# Editing a nanobody against an Mth938-like domain

A loop phenylalanine stood out at this site on the Mth938-like domain-containing protein, an oily ring with charged arginines and a histidine for neighbours. All structures and binding effects here were predicted by computer rather than measured.

Target sequence: MLTDKPSPKIDDFRFGRIIINNKPYHHDVIIFPDHIKPNWRRKEGHMLYVEDLEEVLAYSPDKLIVGCGTFSKMKVPESTLEILKSKGINVVVQKTQEACKTYNQLKQKSNIVAALHLTC

Starting nanobody: QVQLVETGGGLVQPGGSLRLSCTASGFTVIIKEMTWYRQAPGKQRELVAVIFPIDDVANYTDSVRGRFTISRDNTKNMVYLQMNSLKPEDTAVYYCNVYGNTSWGQGTQVTVSS

In silico complex, binder last:
């Protein structure tokens, strides 16, 4: 059987740097229950389209927490939200500092993925 | 006692360059997160660039990415902001600070005008 490794823990978030399980990341990330996708890039840096979330859709989490940046500059179109809802994924969109707190609070309770924009 | 002194501002034409300096005393910049901010008239102070301790990795707001570079000189206990391709919207008073410090220096005025 696979080990009961805990979900990754966000240790700290600063503008442009997130520390997860004591390792720093300086580019956007997606946190899955069993791994971290570093250097997450979107087709348009200020917009989150469903195409940017292919690995999330394949993982099929119960909840996706979206950190939309320190100043909420990354926008999530309604069309993206509708597609995620149609796949049974509950979406929470917050400024990234708050998204980090929400992720840490919920990571042990359900199948949660966090997609985090670290800058604006 | 932490003190931060900003210099290097001035009047420059659009497309021009300036290098700002931040002289720090009361702490050692190499082991600290250092940040440049700016405040335009009538607006809130906003983050411009950050440099993290140890690995010296920098990050920037979208409006300045690719045009501004934050760096430091540990032998002089100084932090710099190299500003290239300046635009009128970069006009502001620029401040440096260290993470956790709530006191501000005088800042240095940057004015980008034809």
């Amino acid at each position: 059987m696979l080990t009961d490794k805990p979900s990754p823990k966000i240790d700290d978030f600063r503008f442009g740097r997130i520390i997860i399980n004591n390792k720093p990341y300086h580019h956007d990330v997606i946190i899955f229950p069993d791994h971290i996708k570093p250097n997450w890039r979107r087709k348009e840096g200020h917009m989150l389209y469903v195409e940017d979330l292919e690995e999330v859709l394949a993982y099929s989490p119960d909840k996706l927490i979206v950190g939309c940046g320190t100043f909420s500059k990354m926008k999530v179109p309604e069309s993206t939200l509708e597609i995620l809802k149609s796949k049974g994924i509950n979406v929470v969109v917050q400024k990234t500092q708050e998204a980090c707190k929400t992720y840490n609070q919920l990571k042990q309770k359900s199948n949660i993925v966090a997609a985090l924009h670290l800058t604006c | 006692q932490v003190q931060l002194v900003e210099t290097g501002g001035g009047l420059v034409q659009p497309g021009g360059s300036l290098r700002l300096s931040c002289t720090a005393s009361g702490f050692t910049v190499i082991i600290k997160e250092m940040t440049w901010y700016r405040q335009a008239p009538g607006k809130q102070r906003e983050l411009v660039a950050v440099i993290f301790p140890i690995d010296d990795v920098a990050n920037y707001t979208d409006s300045v990415r690719g045009r501004f570079t934050i760096s430091r000189d540990n032998t002089k206990n100084m932090v710099y902001l190299q500003m290239n391709s300046l635009k009128p919207e970069d006009t502001a008073v620029y401040y440096c600070n260290v993470y956790g410090n709530t006191s501000w220096g005088q800042g240095t005025q940057v004015t980008v005008s034809s």

Residues were numbered sequentially, without an antibody scheme. In the starting model, the binder's CDR2 laid Phe52 against target Arg14, Gly16, Arg17 and His26, and Val57 against His26, while Asn59 hydrogen-bonded to the backbone of target Gly16 and His26. Glu33 in CDR1 formed a salt bridge with target Arg14, which Tyr99 in CDR3 also touched. Framework residues Leu47 and Asp62 met target Phe15 and Cys120, respectively.

## Glutamate 33 to isoleucine, phenylalanine 52 to alanine, aspartate 55 to serine

These binder edits, compared with the start, were predicted to reduce affinity sharply, and no reliable complex emerged. Isoleucine could not pair with the charge on target Arg14, and alanine lacked the ring that had spanned the site. Either loss may have mattered.

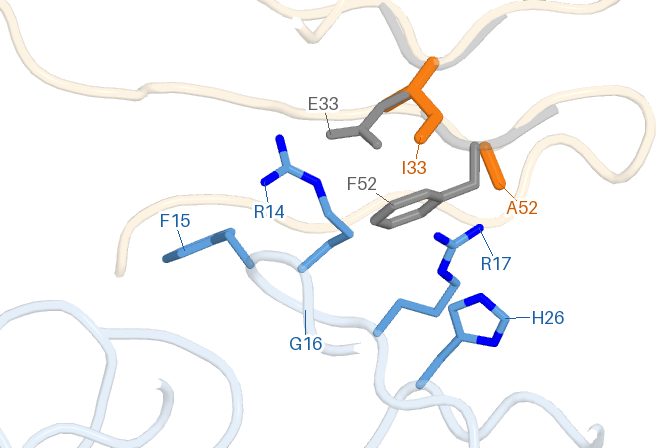
Phenylalanine 52 to alanine and glutamate 33 to isoleucine on the earlier pose, with old side chains gray, new ones orange, and target residues, including Arg14 and Arg17, blue. These views use one predicted model apiece and draw its polar contacts as dashes; the discussion ignores those that don't recur across predictions.

## Phenylalanine 52 to tyrosine, aspartate 55 to glycine, valine 57 to phenylalanine

This design showed greatly reduced predicted binding and could not be placed with confidence. Binder position 52 stayed aromatic, but its added hydroxyl and the new ring at 57 may have crowded target His26, while glycine could have loosened CDR2.

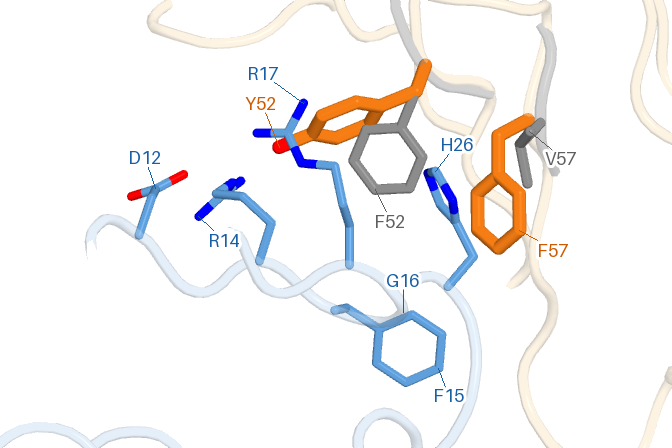
Phenylalanine 52 to tyrosine and valine 57 to phenylalanine, overlaid near target Arg17 and His26.

## Phenylalanine 52 to arginine, aspartate 55 to glycine, asparagine 59 to serine

The modelled interaction suffered badly, leaving the binder's placement uncertain. The new arginine would have faced like charges on target Arg14 and Arg17, and serine was perhaps too short to reach the target backbone.

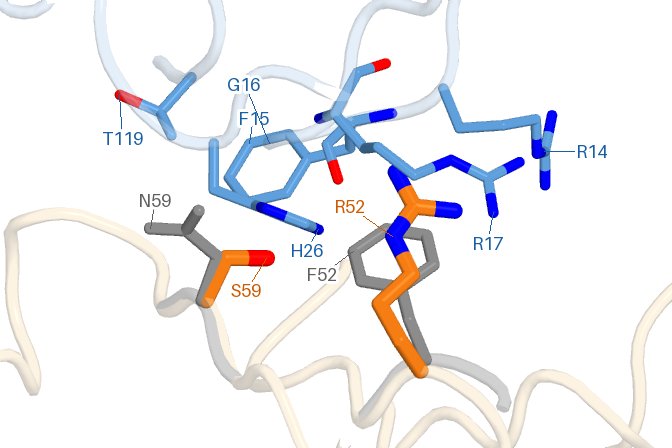
Phenylalanine 52 to arginine and asparagine 59 to serine, overlaid near target Arg14, Gly16 and Arg17.

## Phenylalanine 52 to leucine, valine 57 to proline, asparagine 59 to tyrosine

This design was predicted to bind far less tightly than the start, with no dependable geometry. CDR2 gave up both a flat ring and a hydrogen-bonding amide, and proline may have distorted its backbone.

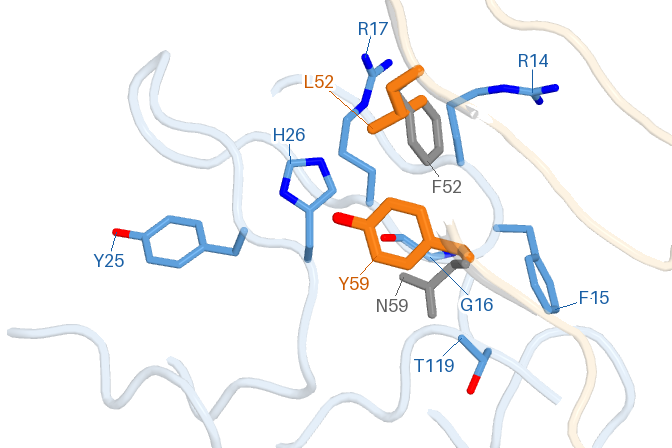
Asparagine 59 to tyrosine and phenylalanine 52 to leucine, overlaid near target Gly16 and His26.

## Glutamate 33 to tyrosine, phenylalanine 52 to glutamine, tyrosine 99 to glutamine

These edits were predicted to lower affinity severely, so the start remained the best design so far. No convincing complex formed. Each replaced side chain had touched target Arg14, and arginine's flat, positive tip generally suits the carboxylate and rings they had offered.

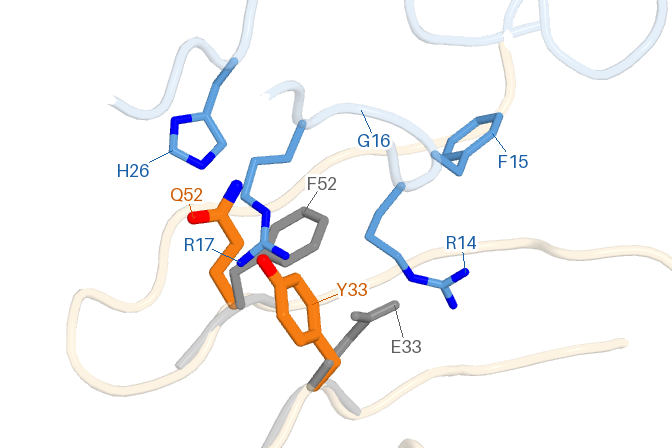
Phenylalanine 52 to glutamine and glutamate 33 to tyrosine, overlaid near target Arg14 and Arg17.

## Valine 57 to alanine

The alanine design showed improved predicted binding and was carried forward. Binder residue 57 rested against target His26 before and after, so the contacts did not explain the gain. A smaller side chain may simply have fitted more easily.

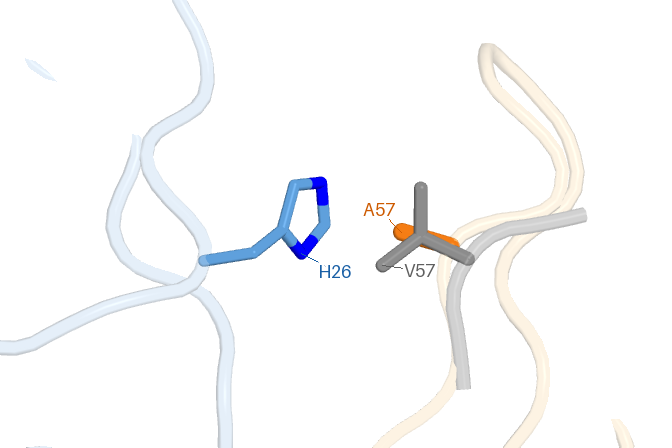
Valine 57 to alanine beside target His26.

## Isoleucine 30 to serine, glutamate 33 to aspartate, isoleucine 54 to proline

The computed interaction benefited, and all three edits were kept. Binder Glu33 had paired only with target Arg14, whereas the shorter Asp33 formed salt bridges with Arg14 and Arg17. Binder Tyr99 gained a hydrogen bond to target Arg14, and binder Asp55 lost one to target His26. Positions 30 and 54 made no lasting target contact either way. The wider charge pairing was a plausible cause, though aspartate was never tested alone.

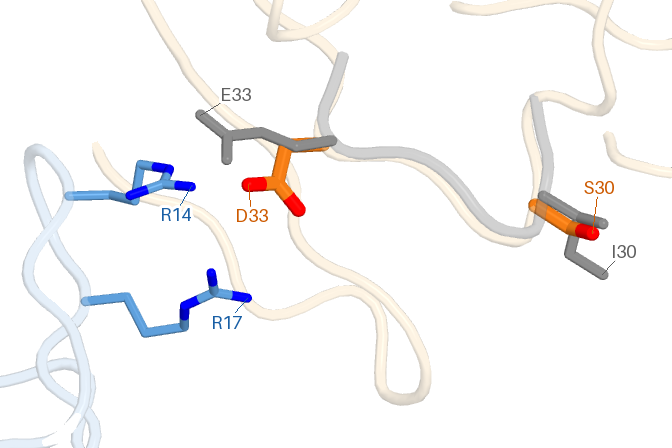
Glutamate 33 to aspartate and isoleucine 30 to serine, with target Arg14 and Arg17.

## Isoleucine 31 to threonine

This design was predicted to bind about as tightly as the best design so far and was set aside. Neither side chain at this CDR1 position consistently reached the target. Binder Phe52 lost its contact with target Arg14, without evident cost.

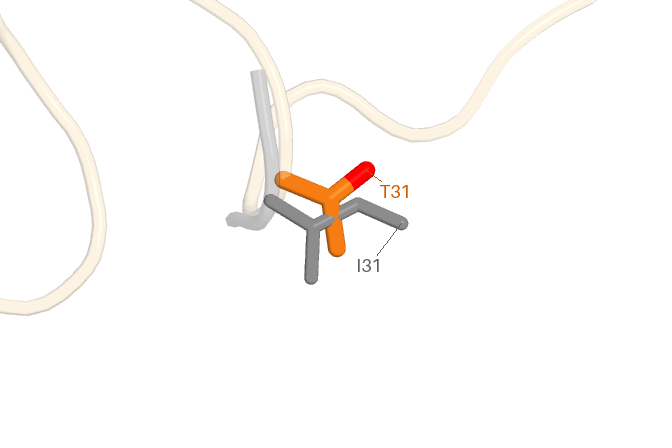
Isoleucine 31 to threonine, with no target residue close enough to draw.

## Proline 53 to alanine, aspartate 55 to glutamate

This pair, compared with the best design so far, was predicted to enhance affinity and was retained. Binder Pro53 had only grazed target Arg17, but Ala53 hydrogen-bonded to it through its own backbone. Binder Asp55 had brushed target His26, whereas Glu55 lay against that ring, hydrogen-bonded to it and formed a salt bridge with Arg17.

Glutamate's extra reach and a less constrained backbone may both have helped. Together they apparently outweighed the loss of binder Asn59's contact with target Thr119 and binder Tyr99's hydrogen bond to target Arg14.

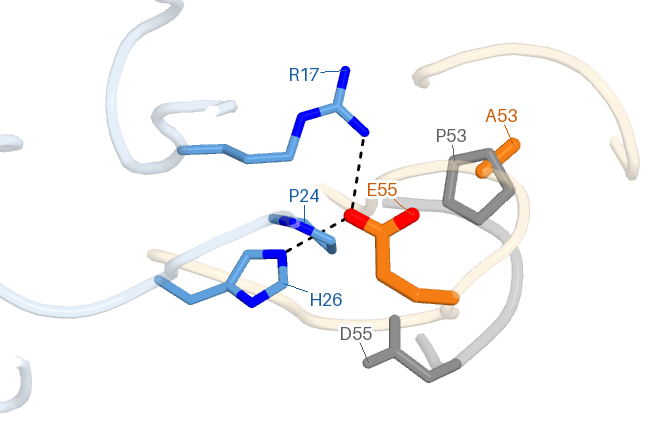
Aspartate 55 to glutamate and proline 53 to alanine, with target Arg17, Pro24 and His26.

## Phenylalanine 52 to tyrosine, alanine 53 to lysine, asparagine 59 to phenylalanine

This design showed much weaker predicted binding and no trustworthy arrangement. Lysine would have brought positive charge near target Arg17, and phenylalanine could not reproduce asparagine's hydrogen bonds to the target backbone.

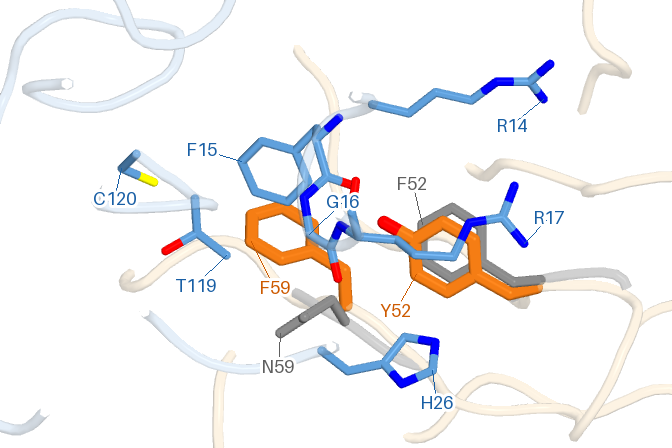
Phenylalanine 52 to tyrosine and asparagine 59 to phenylalanine, overlaid near target Gly16, Arg17 and His26.

## Alanine 57 to tyrosine, asparagine 59 to glutamine

The predicted interaction suffered, and neither edit was kept. Binder Tyr57 stayed against target His26 and added a hydrogen bond to His27. Binder Gln59 touched target Phe15, Gly16 and Thr119 and held the bond to His26's backbone, but lost the one to Gly16. The added contacts apparently did not repay that loss or the extra bulk.

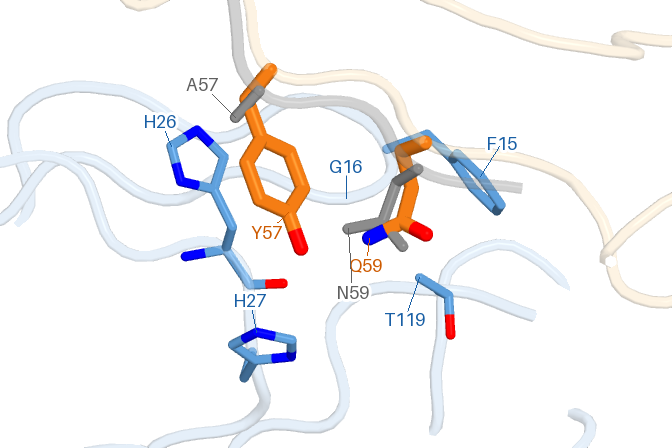
Asparagine 59 to glutamine and alanine 57 to tyrosine, with target Gly16, His26 and His27.

## Valine 50 to leucine

The leucine design was predicted to bind less tightly than the best design so far. In CDR2, Val50 had skimmed target Phe15, while leucine pressed against it. Closer hydrophobic contact often helps, but here there may have been too little room.

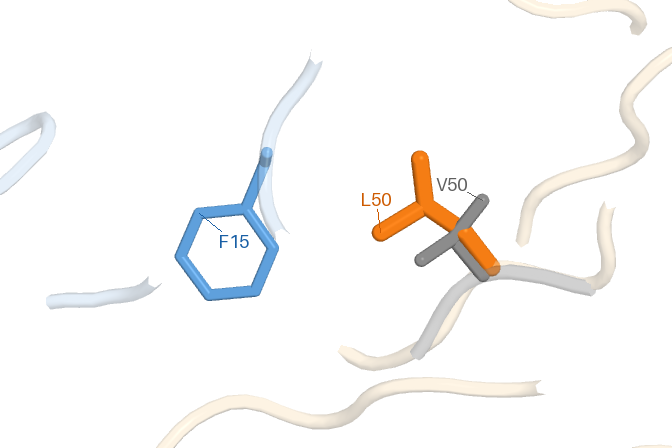
Valine 50 to leucine beside target Phe15.

## Threonine 102 to lysine

This edit was predicted to roughly preserve affinity and was not adopted. Neither residue at this CDR3 position engaged the target persistently, which probably explained why the added charge mattered little.

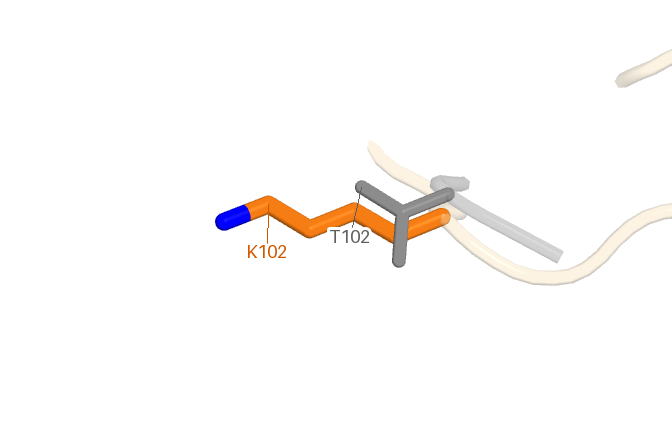
Threonine 102 to lysine, with no target residue close enough to draw.

## Valine 50 to tryptophan, alanine 53 to aspartate, tyrosine 99 to glutamine

This design showed a steep fall in predicted binding, and its orientation was unresolved. Tryptophan may have crowded target Phe15, while glutamine removed the ring lying against target Arg14. Aspartate's effect could not be separated from theirs.

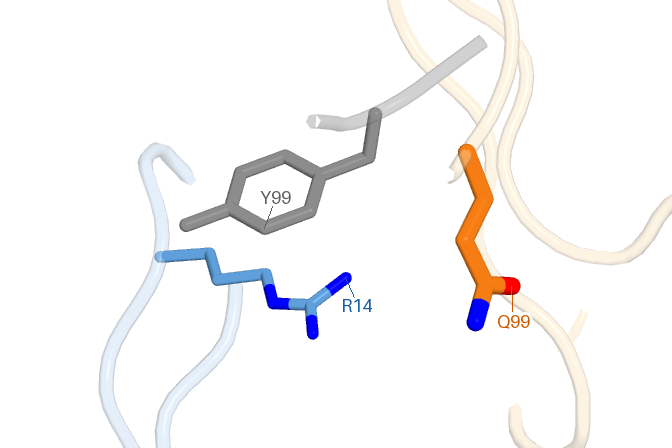
Tyrosine 99 to glutamine, overlaid near target Arg14.

## Isoleucine 31 to threonine, with Ala53 and Glu55 present

The computed interaction benefited this time, and threonine was carried forward. Binder position 31 still had no stable target partner, so the contacts offered no explanation. The difference from the earlier neutral result could have reflected the altered CDR2 or variation between predictions.

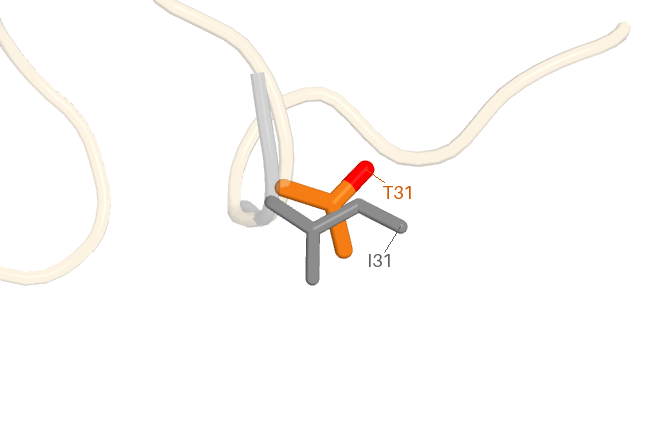
Isoleucine 31 to threonine, again with no target residue near enough to show.

## Valine 50 to tyrosine, alanine 57 to histidine

This design was predicted to bind far less tightly than the best design so far and found no credible fit. Rings replaced small side chains facing target Phe15 and His26, which again suggested crowding.

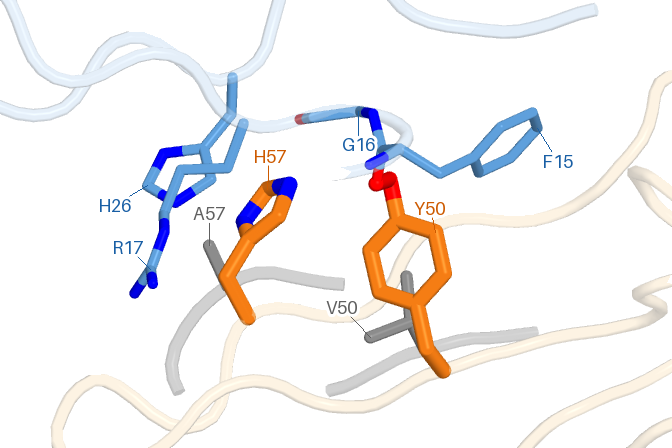
Valine 50 to tyrosine and alanine 57 to histidine, overlaid near target Phe15 and His26.

## Phenylalanine 52 to arginine, alanine 53 to aspartate

These edits were predicted to reduce affinity greatly and were dropped. The binder took a different pose, with Arg52 hydrogen-bonding to the backbone of target Tyr59 and Ser60. Binder Asp53 held no regular contact, whereas alanine had bonded to target Arg17. Losing the ring, perhaps compounded by repulsion between arginines, may have dislodged the binder.

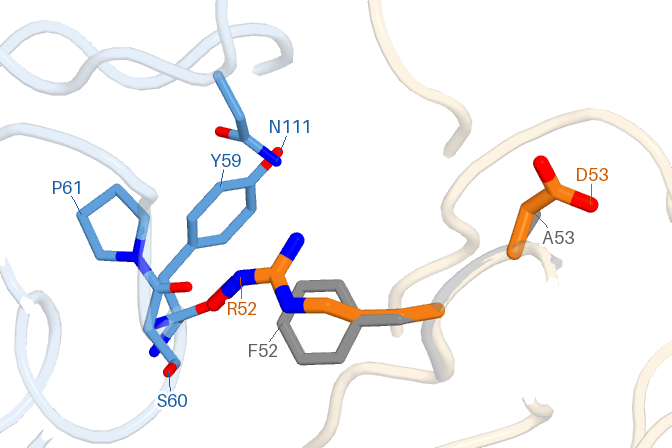
Phenylalanine 52 to arginine and alanine 53 to aspartate near target Tyr59 and Ser60, with the old binder laid onto the new pose.

## The resulting design and the target's preferences

Best design overall: QVQLVETGGGLVQPGGSLRLSCTASGFTVSTKDMTWYRQAPGKQRELVAVIFAPEDAANYTDSVRGRFTISRDNTKNMVYLQMNSLKPEDTAVYYCNVYGNTSWGQGTQVTVSS

This nanobody carried Ser30, Thr31, Asp33, Ala53, Pro54, Glu55 and Ala57. It was predicted to bind far better than the start, through a confidently modelled interface.

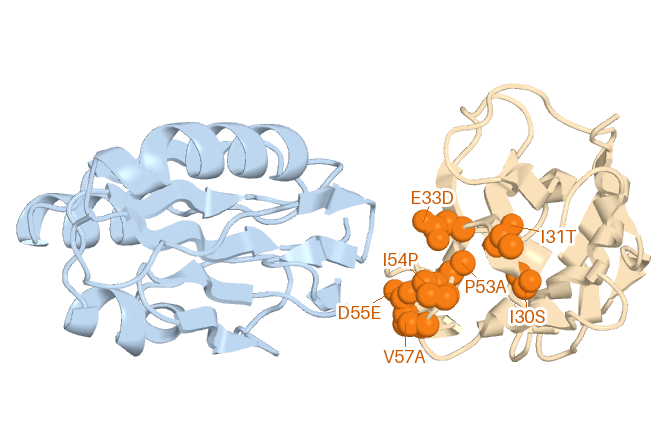
The final complex, with the target pale blue, the binder pale orange and side chains differing from the start as orange spheres.

The predictions favored acidic binder residues facing the target's arginines: Asp33 pairing with Arg14 and Arg17, and Glu55 reaching Arg17 and His26, supported by Ala53's backbone. They also favored keeping binder Phe52 across the site and Asn59 against the target backbone. Every design replacing either fared worse, although neither was edited alone. Around this core, binder Tyr99 lay against target Arg14 and Phe15 and hydrogen-bonded to Phe15's backbone. In the framework, Leu47 met target Phe15, and Thr61 and Asp62 met target Cys120.

Small side chains were preferred facing target Phe15 and His26, namely valine at binder position 50 and alanine at 57. The predictions argued against added bulk there and, less directly, against positive charge at binder positions 52 and 53.